The surface this binder covers is a run of strands rich in phenylalanine, with helices and loops along its border. It belongs to an AAA domain-containing protein from Gammaproteobacteria, a putative AbiEii toxin of a Type IV toxin-antitoxin system. All structures and outcomes here are computed predictions, untested by experiment.

Target sequence: METNFVSSEATEERELAIFYGALVDTNKEAFLNESLQLFDENIVSLKQRVLESGVVLKVEMKNHASPVLLSSLGQGINRYIAMLCAIWASQDGFLFIDEIENGIHYTNYHKLWEILFRASKAANCQVFATTHSAECIQAFHEANDLDEGAYFEFYENVKKKNISAHKMDKKLLAYALSHDGRIRGES

Starting minibinder: MREKYIALLYGSPDNEDLEDFAQRLLRIIEQAKKNGGKFTEEMKKELKEIQEELDKIFEEIKKEEN

The two are predicted to dock like this:
Amino acid sequence: METNFVSSEATEERELAIFYGALVDTNKEAFLNESLQLFDENIVSLKQRVLESGVVLKVEMKNHASPVLLSSLGQGINRYIAMLCAIWASQDGFLFIDEIENGIHYTNYHKLWEILFRASKAANCQVFATTHSAECIQAFHEANDLDEGAYFEFYENVKKKNISAHKMDKKLLAYALSHDGRIRGES
Amino acid sequence: MREKYIALLYGSPDNEDLEDFAQRLLRIIEQAKKNGGKFTEEMKKELKEIQEELDKIFEEIKKEEN
Repeated sequence: METNFVSSEATEERELAIFYGALVDTNKEAFLNESLQLFDENIVSLKQRVLESGVVLKVEMKNHASPVLLSSLGQGINRYIAMLCAIWASQDGFLFIDEIENGIHYTNYHKLWEILFRASKAANCQVFATTHSAECIQAFHEANDLDEGAYFEFYENVKKKNISAHKMDKKLLAYALSHDGRIRGES
Repeated sequence: MREKYIALLYGSPDNEDLEDFAQRLLRIIEQAKKNGGKFTEEMKKELKEIQEELDKIFEEIKKEEN
């Protein structure tokens, strides 16, 4: 059983390469490449390269003559790859993701959740993610067609100095997203 | 006051039993955040216990569906 943590900060390239190695060890490169293509159709594959400066990841792109550095493709795709690789590194275990939406453009939230549902199920990985974004919660709700994910609100019990969880079922969450500005996250 | 969280739990149609696990997991996450994103041996031991409890629940659910 493996347990990993993906923080809200950018994943360092060395850590990402370690996660990628775990994905390779489980023979899931095809799954990763398919998942990347859903996120950005111009992506063909992820490749690891050994350079004098160390290990880097490169991406084979449609309409590019040669692979480009993953670090050059922006924070969103890097974070997405880190999360996918971390799921496979956490096969039969737990993966914790803090501020899952951070660095990802909101138009990709639905694709993010669709892929995460598929990957976590395939890896038998319990994913526990946090978010403050109503748009991210909305996308989770929309991607949770099979009711395989659960949404919880947490609050402090000041007298007991503990944290309590309240599971919101699909109907309650849908209502809250439609009628409660606190969930929507707008100013 | 409130923090909003999402947990992905594959293959489980019965999510009502998960509130206790979610509370325990969140406590561990908050401790790990205060510990620079690292899990102590005590945290890892508790996570292993939680995983074993979850495995039993999922195993029971599969048997009931079959």

The binder lays its N-terminal segment alongside target strands, bonding backbone to backbone, and rests two helices on the aromatic face. Edited residues are always the binder's, and the partners they touch are the target's. Each mutant is compared with the template, the best design so far, and passes on its edits only if it beats it.

Take Ile6, lodged among target Trp113, Ile137 and Phe140; Tyr10, hydrogen-bonded to Asn124; and Leu26, against Phe128, Phe154 and Ile163. Is it true that Ile6→Tyr, Tyr10→Glu and Leu26→Ser would impair recognition? True, predicted recognition suffers, and the binder finds no reliable placement. Tyrosine may crowd a greasy pocket while serine leaves another underfilled, but the edits cannot be separated.

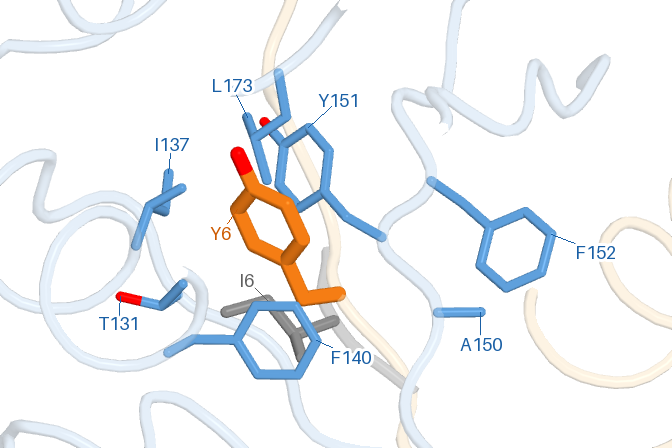
Ile6→Tyr, laid onto the earlier pose near target Ile137, Phe140 and Tyr151, with the old side chain gray, the new orange and target residues blue. Dashes in these pictures mark polar contacts in a single prediction; the text counts only contacts that most of the models share.

Ala7 touches target Phe128 and Phe152, Gly11 grazes Glu148, and Asn15 meets Lys167. How should Ala7→Ile, Gly11→Leu and Asn15→Ser rank? Level with the template in predicted binding. Ile7 keeps both rings, its backbone bond moving from Ala150 to Ala129, while Leu11 and Ser15 find no lasting partner. The extra bulk seems to buy little.

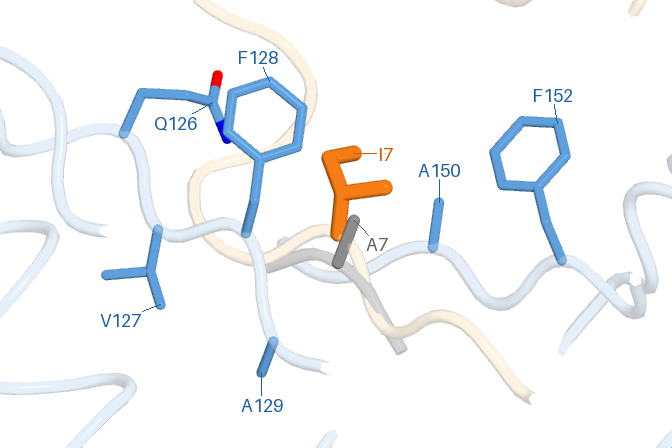
Ala7→Ile beside target Phe128, Ala129 and Phe152.

Lys4 lies along target Ile137 and Tyr151 and bonds to the backbone of Arg182 and Ile183; Gly37 brushes Phe5. Do Lys4→Arg, Gly37→Pro and Asn15→Gln, by Lys167, weaken or strengthen the association? They are predicted to weaken it, leaving the pose uncertain. Arginine keeps the charge but may fit lysine's niche poorly, and proline may strain the loop.

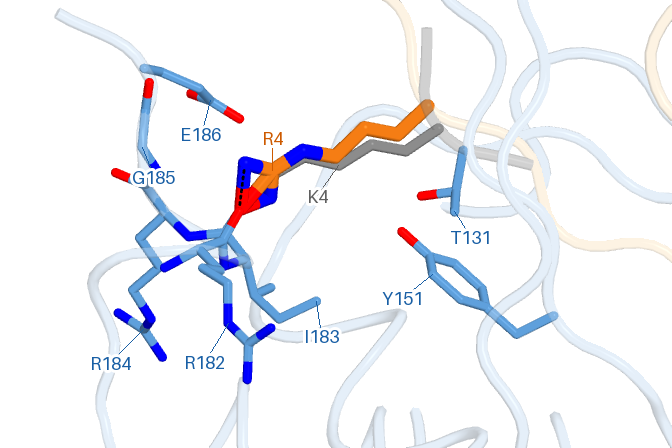
Lys4→Arg near target Tyr151, Arg182 and Ile183.

Glu19 touches target Phe152 and bonds to the Lys167 backbone, while Gln51 rests on Met1 and Phe94. Would Glu19→Leu and Gln51→Tyr, with Lys4→Leu in that same niche, be a step backward? Yes, modelled binding worsens, with no dependable pose. Leucine cannot make the side-chain hydrogen bonds of Lys4 or Glu19, which may contribute.

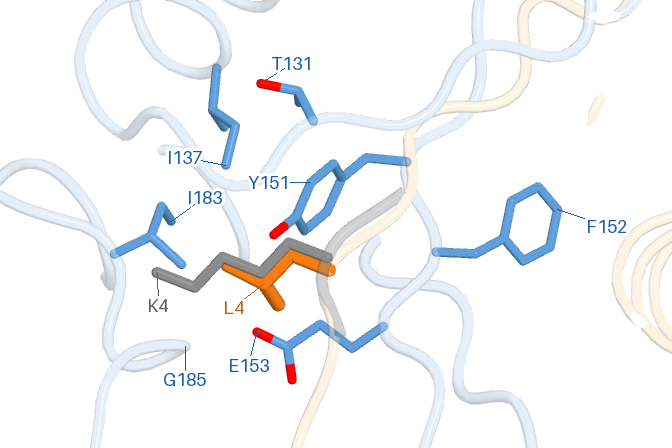
Lys4→Leu near target Ile137, Tyr151 and Ile183.

Glu3 pairs its backbone with target Phe154. Is it true that Glu3→Ser, with Ala7→Ile over Phe128 and Phe152, would impair recognition? Not true; predicted recognition holds steady. Ser3 only skims Phe154, and Ile7 keeps alanine's partners. Apparently this end of the pairing can loosen at little cost.

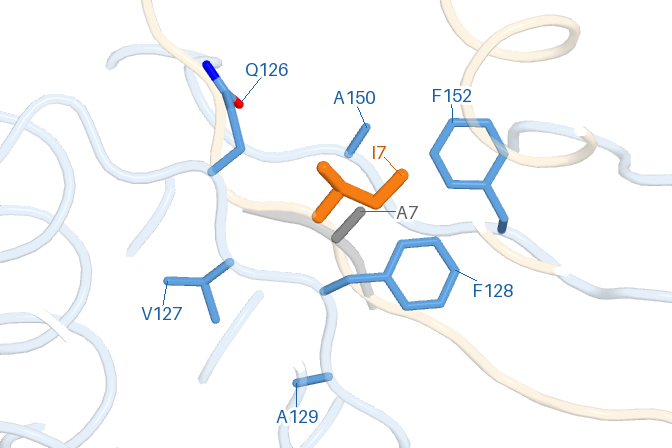
Ala7→Ile by target Phe128, Ala150 and Phe152.

Leu18 leans on target Phe152, and Gln51 on Met1 and Phe94. Where should Leu18→Trp with Gln51→Val rank? Below the template, by prediction, and without a trustworthy pose. Tryptophan may be too large, or valine, short and a poor helix former, may serve the second helix badly.

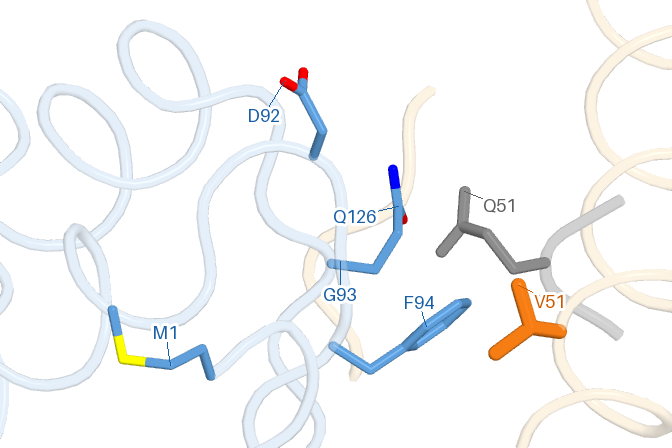
Gln51→Val near target Met1, Phe94 and Gln126.

Ala22 sits against target Phe152 and Phe154. Does Ala22→Glu, joined by Lys4→Arg beside Ile183, weaken or strengthen the association? It weakens the computed association, and no clear pose emerges. Burying a carboxylate against aromatic rings is usually costly, although Arg4 has now appeared in two losing mutants and could share the blame.

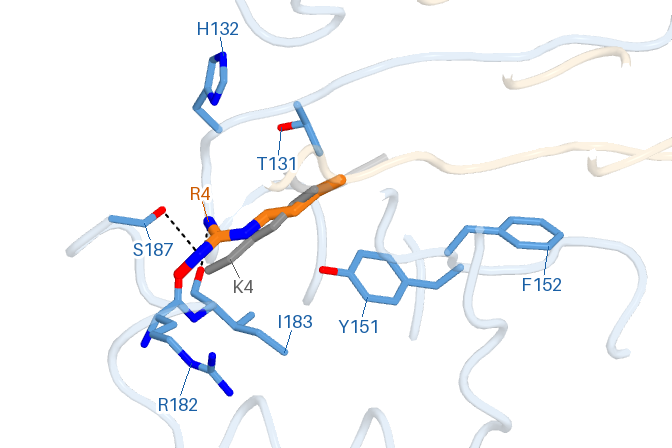
Lys4→Arg near target Thr131, Arg182 and Ile183.

Gln23 lies over target Ser164 and Ala165. Would Gln23→Arg, with Gln51→Val by Met1 and Phe94, be a step backward? Yes, predicted binding falls and the placement becomes doubtful. Val51 recurs in a loss, which makes it a suspect, but it is never tested alone.

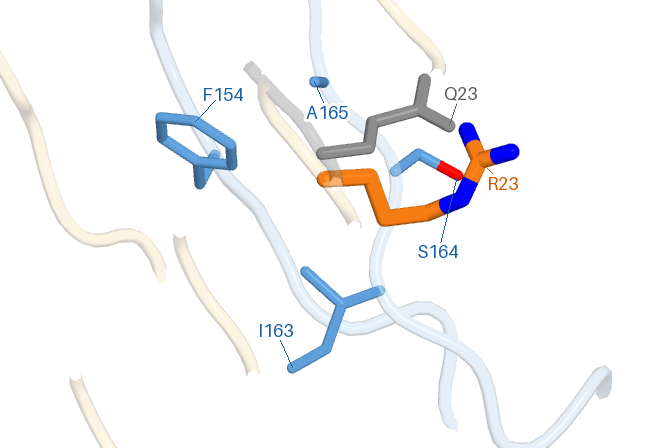
Gln23→Arg by target Ile163, Ser164 and Ala165.

Tyr5 covers target Thr130 and Phe154, Asn15 meets Lys167, and Ile50 touches Phe94. Is it true that Tyr5→Ser, Asn15→Asp and Ile50→Phe would impair recognition? True, as modelled, and the binder has no settled position. Losing the tyrosine ring may uncover Phe154, or Phe50 may crowd its neighbours.

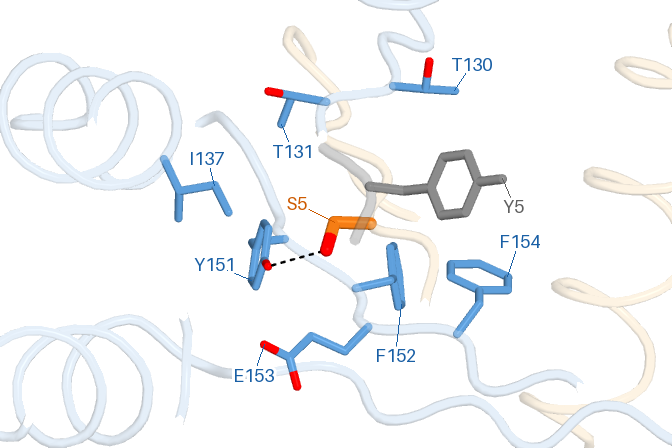
Tyr5→Ser near target Thr130, Phe152 and Phe154.

Ser12 scarcely reaches target Asp147. How should Ser12→Arg, with Ile50→Leu beside Phe94, rank? About even with the template in predicted binding. Neither new side chain holds a steady contact, while binder Met1 gains a backbone bond to target Glu156. Both edited positions look peripheral, and the starting design remains the template.

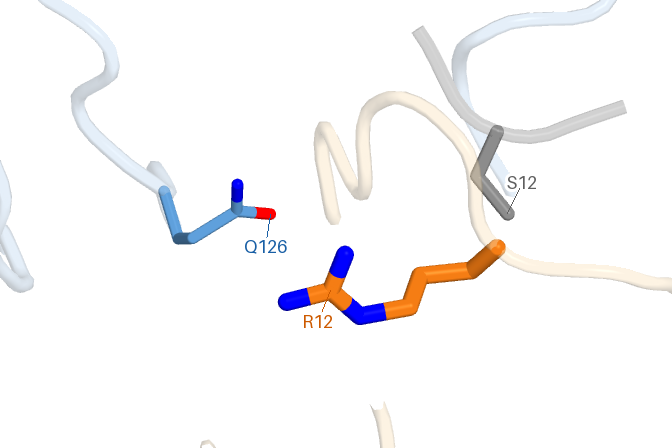
Ser12→Arg with target Gln126.

Leu8 reaches among target Trp113, Leu116, Phe117 and Phe140, and its backbone pairs with Val127. Leu26 touches Phe128, Phe154 and Ile163. Do Leu8→Gly and Leu26→Phe weaken or strengthen the association? They strengthen it greatly in the prediction, and this mutant becomes the template.

Phe26 keeps leucine's partners and plausibly fills the aromatic patch better. Gly8 gives up the pocket and pairs with Ala150, while Ile6 takes over the backbone bond to Phe152, so the segment appears to slide by one residue. Binder Gln23 also gains a bond to the target's Ala165 backbone, and binder Asp14 a salt bridge to Lys167. The gain could come from the ring, the rearrangement or both.

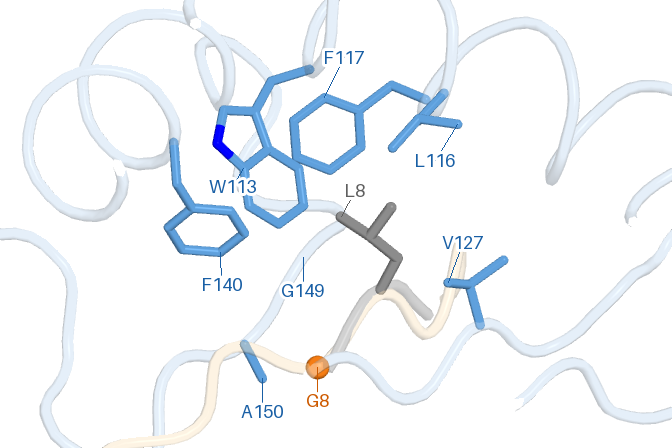
Leu8→Gly with target Trp113, Phe117, Val127 and Ala150.

Ile6 now touches target Phe128, Thr130 and Phe154; Ile29 touches Phe5, Phe96 and Phe128; Gln51 still rests on Met1 and Phe94. Would Ile6→Leu, Ile29→Phe and Gln51→Arg be a step backward? No, a predicted step forward, and all three enter the template.

Phe29 extends its reach to Asp98 and Thr130. Arg51 keeps its old partners and hydrogen-bonds to the backbone of Asp92, Gly93 and Asn124, a job suited to a long side chain rich in donors. Leu6 pairs with Ala150 and touches Phe128 and Phe152, suggesting another slide, with binder Tyr5 and Ala7 now facing target Trp113. No edit can claim the credit alone.

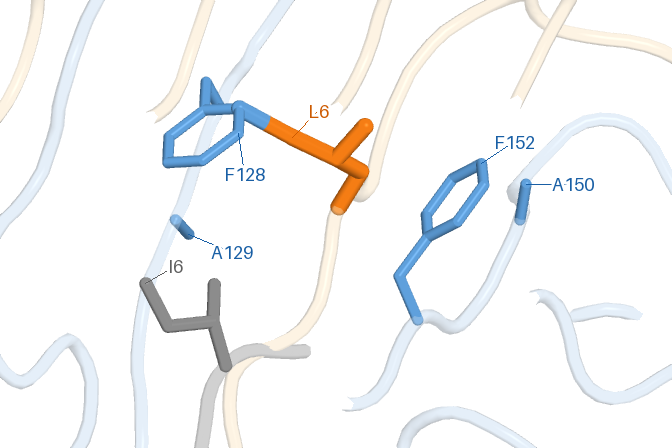
Ile6→Leu by target Phe128, Ala150 and Phe152, with the old binder laid onto the new pose.

Here Ala7 touches target Trp113 and Phe140, Ser12 bonds to Asp147, and Glu19 spans Phe152 and Ala165 through Lys167. Is it true that Ala7→Ile, Ser12→Pro and Glu19→Val would impair recognition? Not true; computed recognition barely moves. Ile7 makes only glancing contacts, Pro12 loses its partner, and Val19 retains just Ala165. The contacts do not explain why these losses cost so little.

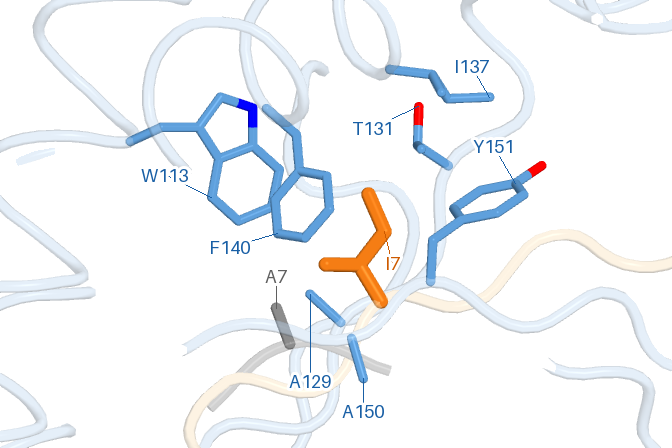
Ala7→Ile near target Trp113, Ala129 and Phe140, with the old binder laid onto the new pose.

Glu3 now bonds to the target's Arg184 backbone, Tyr5 sits among Trp113, Ile137 and Tyr151, and Asn15 grazes Lys167. Where should Glu3→His, Tyr5→Arg and Asn15→Ser rank? Alongside the template in predicted binding. His3 touches Tyr155 and Ser15 has no regular partner. Arg5 lies along Ile137 and Tyr151 and bonds to the Ile183 backbone, much as Lys4 originally did, which may offset the lost ring.

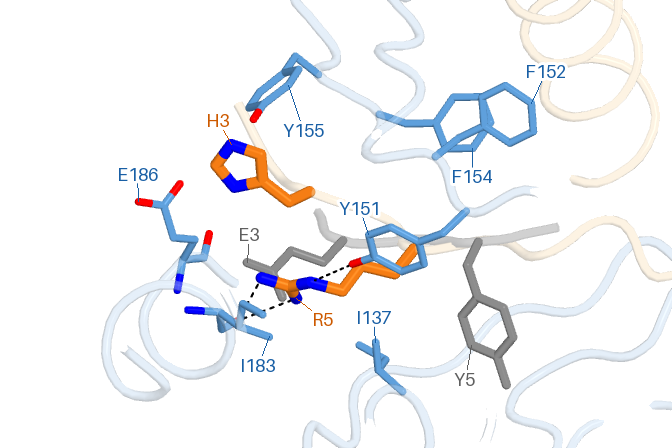
Tyr5→Arg and Glu3→His near target Ile137, Tyr151, Tyr155 and Ile183.

Tyr10 touches target Gln126 and Ala150 and pairs with Glu148, whereas Pro13 and Arg27 have no steady partners. Do Tyr10→Asn, Pro13→Lys and Arg27→Lys weaken or strengthen the association? Neither, according to the prediction. Asn10 makes a backbone hydrogen bond with Gln126, Lys13 brushes Lys167, and Lys27 stays free. These positions probably carry little load.

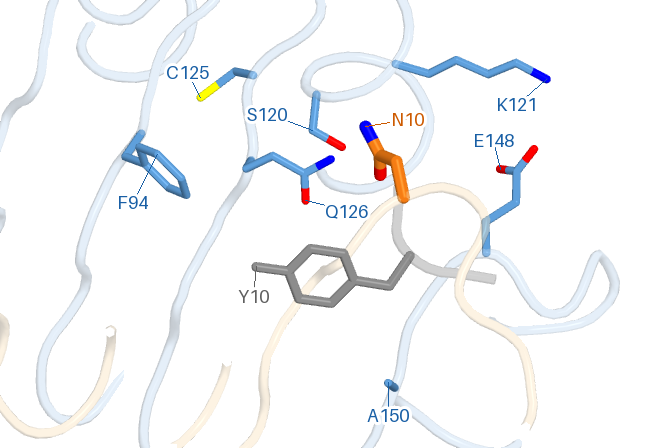
Tyr10→Asn near target Gln126, Glu148 and Ala150.

Lys4 now lies on target Thr130 and Phe154. Would Lys4→Tyr, with Glu19→Val beside Phe152 and Lys167, be a step backward? No, predicted binding more or less stands still. Tyr4 touches Glu153 and Val19 again keeps only Ala165. Position 4 may be more forgiving now that it has left its original niche.

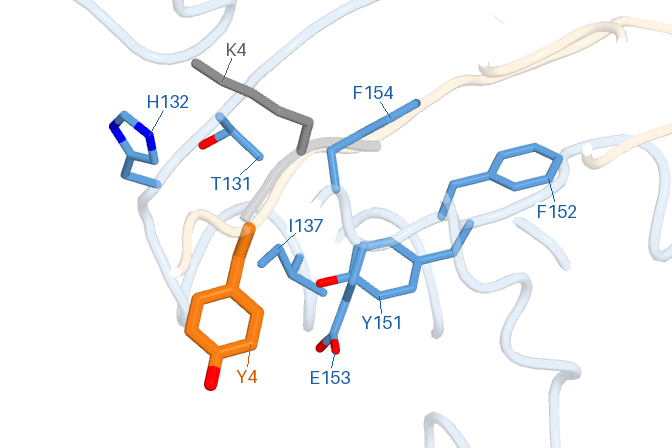
Lys4→Tyr near target Phe152, Glu153 and Phe154.

The best design therefore carries Ile6→Leu, Leu8→Gly, Leu26→Phe, Ile29→Phe and Gln51→Arg. Its modelled interface is confident, and its predicted binding is far better than at the start.

Final sequence: MREKYLAGLYGSPDNEDLEDFAQRLFRIFEQAKKNGGKFTEEMKKELKEIREELDKIFEEIKKEEN

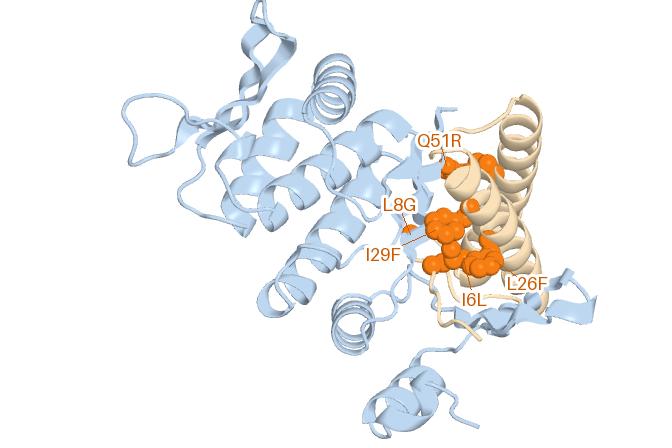
The whole final complex, target pale blue and binder pale orange, with side chains that differ from the start as orange spheres.

So what does this target want? The predictions favor hydrophobic cover for its Phe94, Phe96, Phe128, Phe152 and Phe154. The binder supplies phenylalanines at 26 and 29, a small Ala22, leucines at 6, 18, 25, 47 and 54, and Phe39. At the rim, they favor side chains that reach polar partners: binder Arg51 to the target backbone around Asp92, Gln23 to that of Ala165, and Lys33 to Asp98.

They also favor an N-terminal segment that pairs with the target backbone near Val127 and Ala150, though its register can shift, and the best design has glycine at 8. Binder positions 10 to 15, and 19 in the later template, tolerate several changes without gain. The choices to avoid, each seen only alongside other edits, are charge at 22, a small polar residue at 26, tryptophan at 18, valine at 51, and replacing Lys4 while it sits beside target Ile183.